A tyrosine on a helix, flanked by a glutamate and two lysines, is the landmark of this site on a YCII-related domain-containing protein from Mycoplasmatota. The binder was a nanobody. All structures and outcomes here were computed, and none was tested by experiment.

Target: MKTFIYQLKLDPRLYDNHAWTDEGKKAVECHYIRLKEDFEKGIIIHVGRTEDPTYDGFGIVVFNALSIEEAKAYMLDDPAVKGGQMTAKVFPYKQAFHQ

Starting nanobody: QVQLQESGGGLVQAGGSLRLSCAASGTNLEYYDSGWYRQAPGKERELVASIEFDGSTNYADSVKGRFTISRDNAKNTVYLQMNSLKPEDTAVYYCAVGLPAFLRPRGVYDYWGQGTQVTVSS

Predicted starting complex, target first:
Amino acid sequence: MKTFIYQLKLDPRLYDNHAWTDEGKKAVECHYIRLKEDFEKGIIIHVGRTEDPTYDGFGIVVFNALSIEEAKAYMLDDPAVKGGQMTAKVFPYKQAFHQ
Amino acid sequence: QVQLQESGGGLVQAGGSLRLSCAASGTNLEYYDSGWYRQAPGKERELVASIEFDGSTNYADSVKGRFTISRDNAKNTVYLQMNSLKPEDTAVYYCAVGLPAFLRPRGVYDYWGQGTQVTVSS
Repeated sequence: MKTFIYQLKLDPRLYDNHAWTDEGKKAVECHYIRLKEDFEKGIIIHVGRTEDPTYDGFGIVVFNALSIEEAKAYMLDDPAVKGGQMTAKVFPYKQAFHQ
Repeated sequence: QVQLQESGGGLVQAGGSLRLSCAASGTNLEYYDSGWYRQAPGKERELVASIEFDGSTNYADSVKGRFTISRDNAKNTVYLQMNSLKPEDTAVYYCAVGLPAFLRPRGVYDYWGQGTQVTVSS
């Protein structure tokens, strides 16, 4: 197992509250459900998000996978990424210090 | 498909207590921000209390120390415990639920209940 991070950005259009659809809201709900379940299974090490409400804000998912190819597939399967509410980038990741 | 059902309202004497409940279906409240709003006759709807996805709470100054918001994820229900009630607390109370504030401006809610009347007699 190797460690990876994927960074999430909200689609810029969704900073307008009127752009959200019911399908988009459900996709984000499913995104949180998946993250919590996979954290409880030990696949995900950490999930967080900046509290900056501007376009500079982002979320992170730190997780384990066998390869970068598997890590990218895992990121692309995120319901909010599949649904287009968020875009994401994945990188190999080193945990330097953690509790 | 998302439904919010308020209950626990009624008539109470000043100084008394009530507990409002908001039971949700079609969504999992654990992943949302929730709030209670109230609207008295002839007045604008106002935030009373909110509880964020992470459990952080906020209260209107007029109810601080008297009202407590809480969430029971197992029952998919948000509560408002109202103590030391005053006649000025008389209003229709509405439950509201929305995506977490870090995705949207605070006070933006996607789903609203039908309301429950609270009447405080002097």

Numbering is sequential along each chain, not by an antibody scheme. Swaps always refer to the binder. Both chains have a Y32, the target's being the landmark. The starting nanobody served as the first lead.

## Design 1: Y32A/R104Q

Binder Y32, in CDR1, packed against target E29 and hydrogen-bonded to it, while R104, in CDR3, lay on target W20. Swapping both was predicted to be damaging. No reliable pose emerged, perhaps because both side chains were shortened, and the starting nanobody remained the lead.

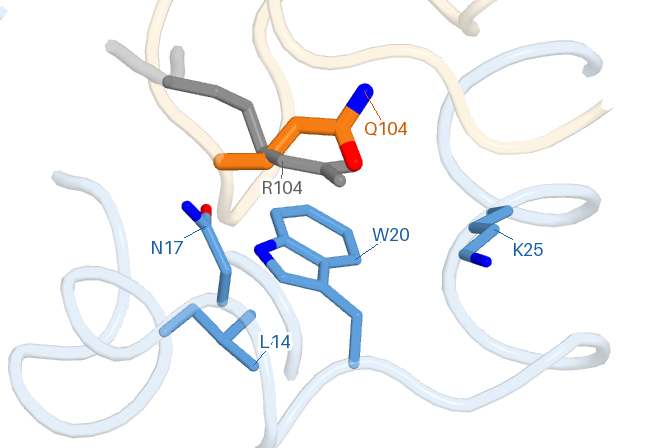
R104Q overlaid on the earlier pose near target N17, W20 and K25, with the old side chain gray, the new orange and the target blue. Throughout, dashed lines are the polar contacts of just the one model drawn; only those that persist from model to model count as bonds in the text.

## Design 2: G26S/Y31F

In CDR1, the G26 backbone hydrogen-bonded to target K26, and Y31 rested on target Y32 and I33. The pair was predicted to be advantageous and became the current lead. S26 only grazed K26, while F31 kept both packing partners and added K36. A less polar ring may have suited this patch, though neither swap was tried alone.

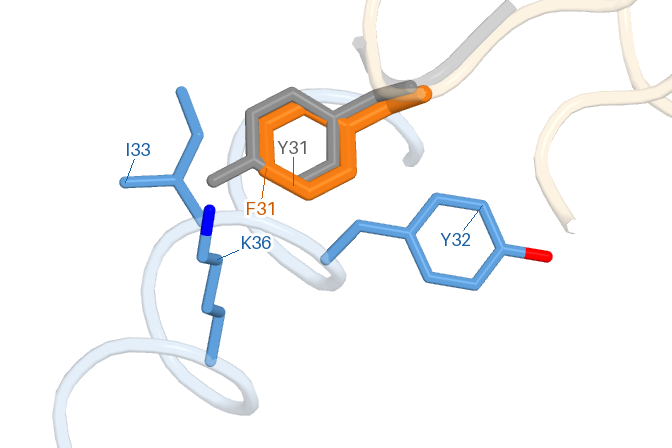
Y31F beside target Y32, I33 and K36.

## Design 3: N28I/V108T

N28, in CDR1, made a backbone hydrogen bond to target E29, and V108, in CDR3, touched target N17. These swaps were predicted to be advantageous, and both were carried forward.

T108 scarcely reached N17, but I28 packed on target E29, Y32 and I33. The pose shifted: binder E30 gained a hydrogen bond to target Y32, and F31 traded I33 and K36 for V28. Added nonpolar packing is a plausible reason, though the credit belongs to the pair.

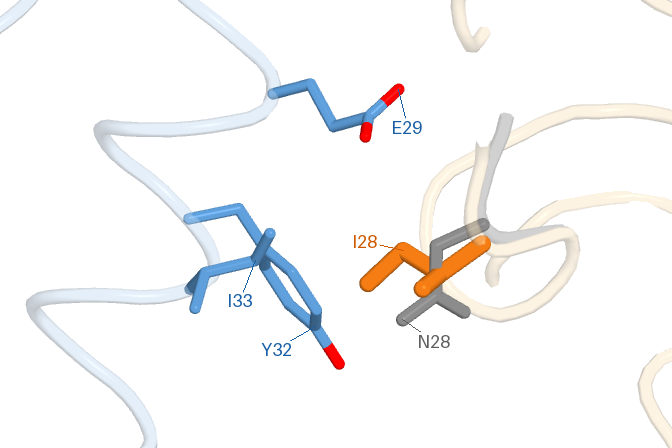
N28I with target E29, Y32 and I33.

## Design 4: L99V

L99, in CDR3, spanned target W20 and K25. Valine here was predicted to be severely damaging. It touched only K25, and in the shifted pose binder I28 lost target E29 and Y32. The shorter side chain apparently could not reach the tryptophan.

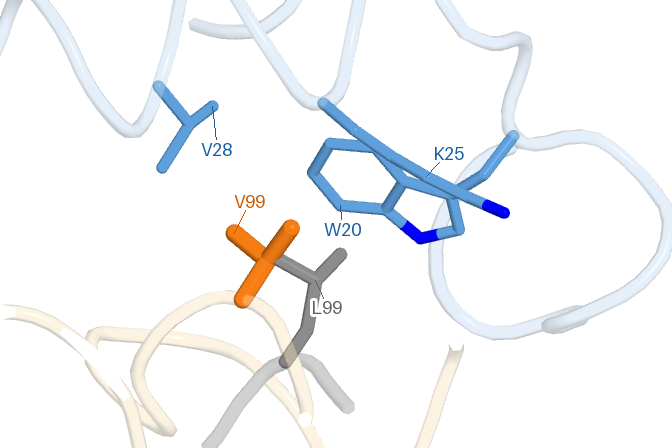
L99V near target W20, K25 and V28.

## Design 5: Y32E

This swap replaced the binder tyrosine that packed on and hydrogen-bonded to target E29. The prediction was heavily damaging. E32 formed a salt bridge with target R49 in a shifted pose, while binder T27 and I28 lost E29. Repulsion between the two glutamates probably contributed, showing that a new salt bridge need not mean a better interface.

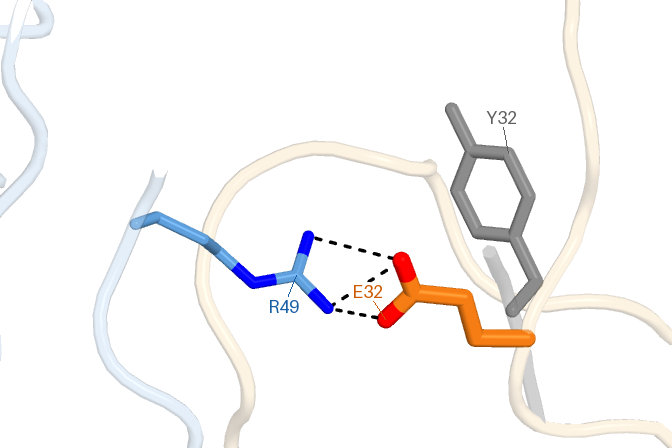
Y32E and target R49, with the old binder overlaid on the new pose.

## Design 6: F53Y

F53, in CDR2, packed against target Y32. Adding a hydroxyl was predicted to be very damaging and left no dependable pose. The ring tip may have lacked room or a polar partner, but the contacts did not settle this.

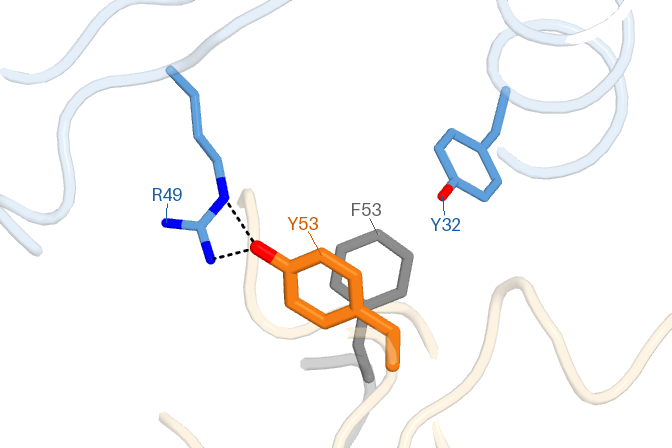
F53Y near target Y32 and R49.

## Design 7: P105L

P105, in CDR3, only brushed target N17. Leucine was predicted to be strongly damaging, with no convincing placement of the binder. So faint a contact does not explain the loss; proline's rigidity may have held the loop in shape.

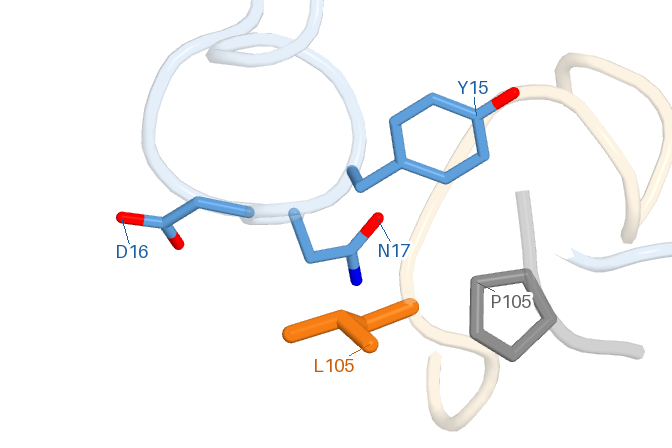
P105L overlaid on the earlier pose beside target Y15, D16 and N17.

## Design 8: A101Y

A101, in CDR3, had no consistent contact with the target. Tyrosine was predicted to be advantageous, and this design became the current lead. Y101 packed on and hydrogen-bonded to E51 in a target loop, and binder R104 gained contact with N17. The ring probably supplied the reach that alanine lacked, carrying a hydrogen-bond donor to the carboxylate.

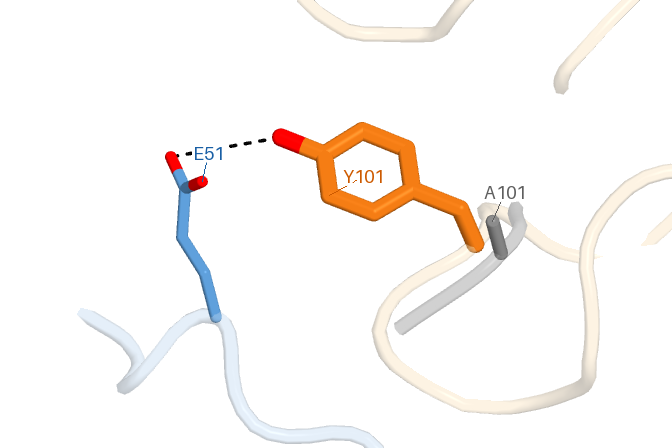
A101Y beside target E51.

## Design 9: Y101D/R104I

Y101 held target E51, while R104 lay across target N17 and W20, near the like charge of K25. Together the swaps were predicted to be severely damaging, and no credible pose remained. Aspartate may have been repelled by E51, and isoleucine lacked arginine's reach, but their effects could not be separated.

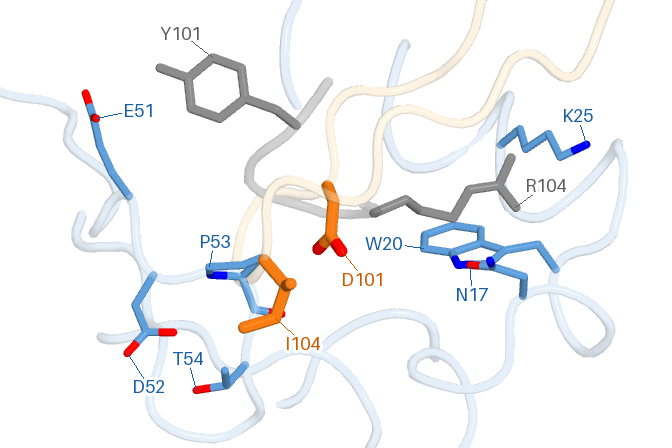
Y101D/R104I overlaid on the earlier pose near target N17, W20, K25 and E51.

## Design 10: L99D/F102Y

L99 packed on target W20 and K25. Binder F102 rested on target R49 and hydrogen-bonded to it through the backbone. The combination was predicted to be highly damaging, leaving the pose unresolved. A short, charged group likely suited W20 poorly, although the new hydroxyl could also have contributed.

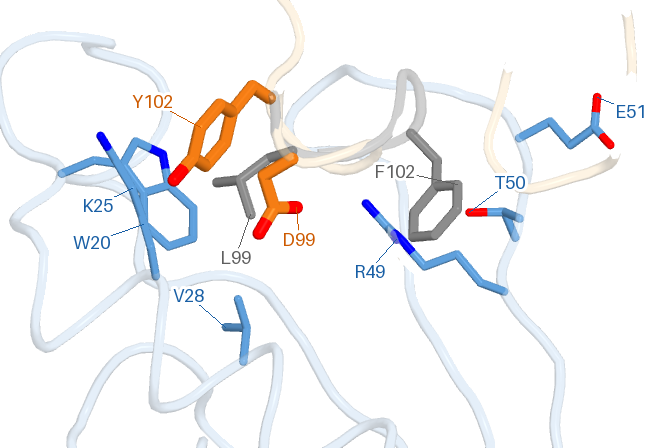
L99D/F102Y overlaid on the earlier pose near target W20, K25 and R49.

## Design 11: R104S

Here R104, which touched target N17 and W20, was swapped alone. Serine was predicted to be deeply damaging and gave no reliable pose. Arginine's long side chain against the tryptophan was evidently worth more than any relief from repulsion by target K25.

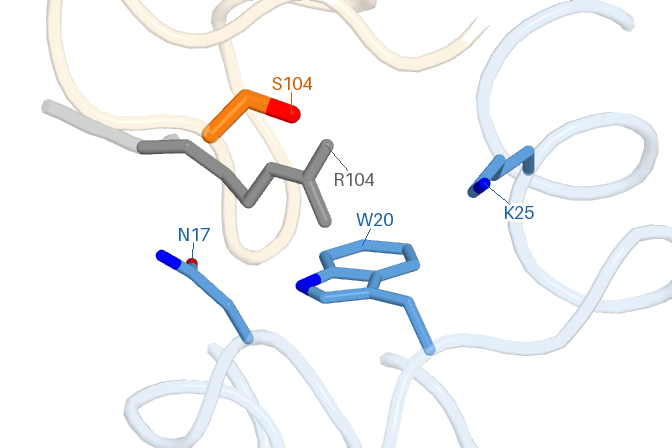
R104S overlaid on the earlier pose with target N17, W20 and K25.

## Design 12: R104H/D110E

Besides R104 on target N17 and W20, this design altered D110, which packed and formed a salt bridge with target K25. The predicted effect was severely damaging, with no trustworthy pose. Histidine may have been too short, or the longer acid may have misplaced the salt bridge.

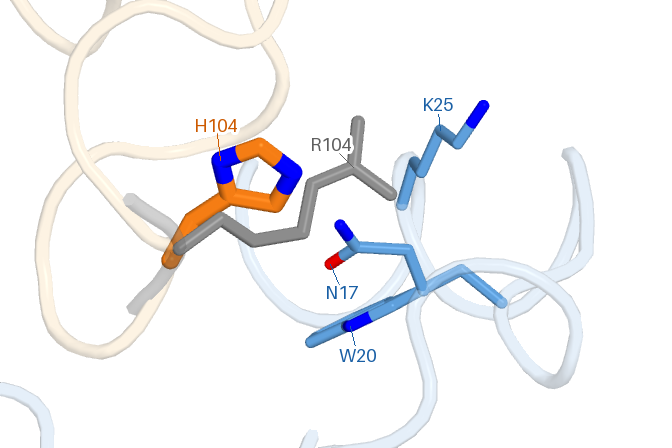
R104H overlaid on the earlier pose with target N17, W20 and K25.

## Design 13: Y32S/Y101F

Binder Y32 and Y101 hydrogen-bonded to target E29 and E51, respectively. Replacing both was predicted to be very damaging. The pose moved, S32 found no stable partner, and F101 settled on target H31, V47, G48 and R49. Binder T27 and I28 also lost E29. The two tyrosines had probably helped fix the binder's orientation.

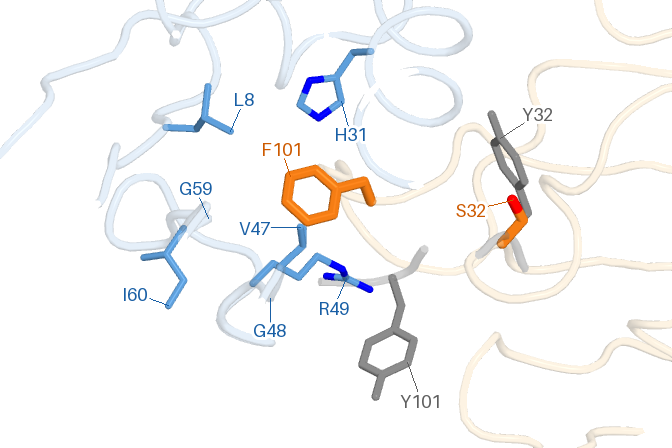
Y32S/Y101F near target H31, V47, G48 and R49, with the old binder overlaid on the new pose.

## Design 14: L103Y/R104N

L103, in CDR3, lightly touched target L10, R49 and M86, while R104 lay on N17 and W20. This pair was predicted to be damaging. Y103 packed on M86 and N104 hydrogen-bonded to N17, but position 104 no longer touched W20, and binder Y101 lost its hydrogen bond to E51. The gains, including new packing on target Y15 and P53, apparently did not cover those losses.

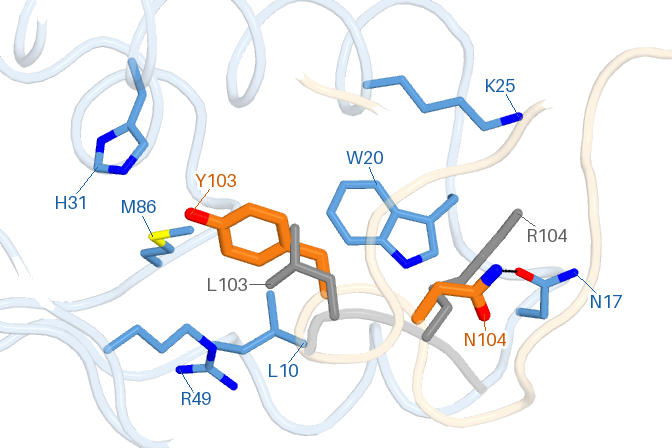
L103Y/R104N among target N17, W20, R49 and M86.

## Design 15: T27Q

T27, in CDR1, hydrogen-bonded to target E29. Glutamine was predicted to be strongly damaging, and no dependable pose was found. It can also donate a hydrogen bond, but its greater length may have put the donor in the wrong place.

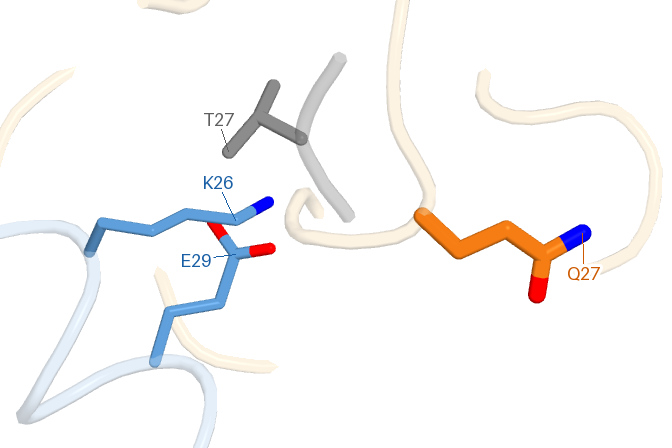
T27Q overlaid on the earlier pose beside target K26 and E29.

## Design 16: F31K/Y101R

F31 packed on target V28, E29 and Y32, and Y101 engaged target E51. Two positive charges in their place were predicted to be severely damaging, with no credible pose. Despite the nearby glutamates, flexible charged side chains seemingly could not replace the rings, though either swap might have been responsible.

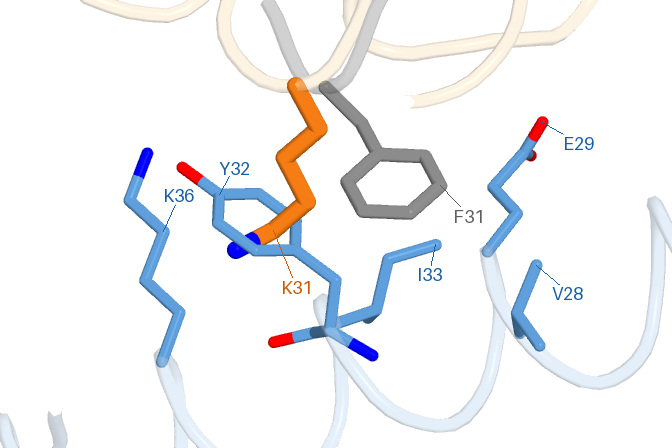
F31K overlaid on the earlier pose near target V28, E29 and Y32.

## What the predictions favor

The best was design 8, carrying G26S/N28I/Y31F/A101Y/V108T. It was predicted to be far better than the start, with moderate confidence in its interface.

Final nanobody: QVQLQESGGGLVQAGGSLRLSCAASSTILEFYDSGWYRQAPGKERELVASIEFDGSTNYADSVKGRFTISRDNAKNTVYLQMNSLKPEDTAVYYCAVGLPYFLRPRGTYDYWGQGTQVTVSS

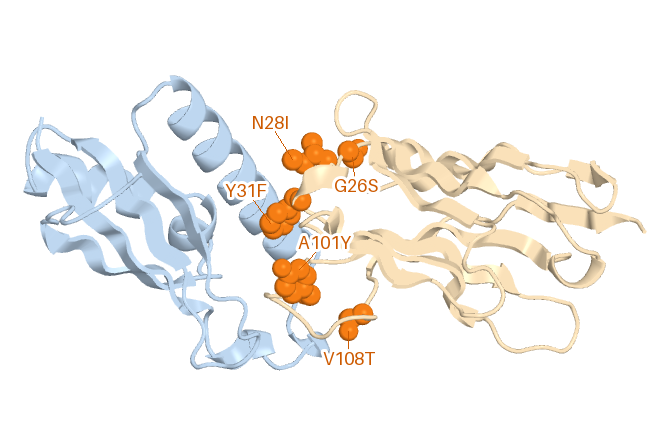
The final complex, with the target pale blue, the binder pale orange and the changed side chains as orange spheres.

Along the target helix, the predictions favored nonpolar packing around Y32 from binder I28, F31 and F53, with E30 pairing with target K36. Target E29 was best served by neutral donors, the short T27 and the aromatic binder Y32.

In CDR3, they favored long side chains against target W20, namely L99 and R104, and a tyrosine at 101 to reach target E51. The best design also kept F102 on target R49, D110 paired with target K25, and proline at 105. Several of these preferences rest on paired swaps or untested contacts and are less certain.

The changes to avoid, on these predictions, were shortening the side chains on W20, placing acids beside the target's glutamates, and trading packed rings for charges. Even conservative swaps such as F53Y and T27Q were disfavored.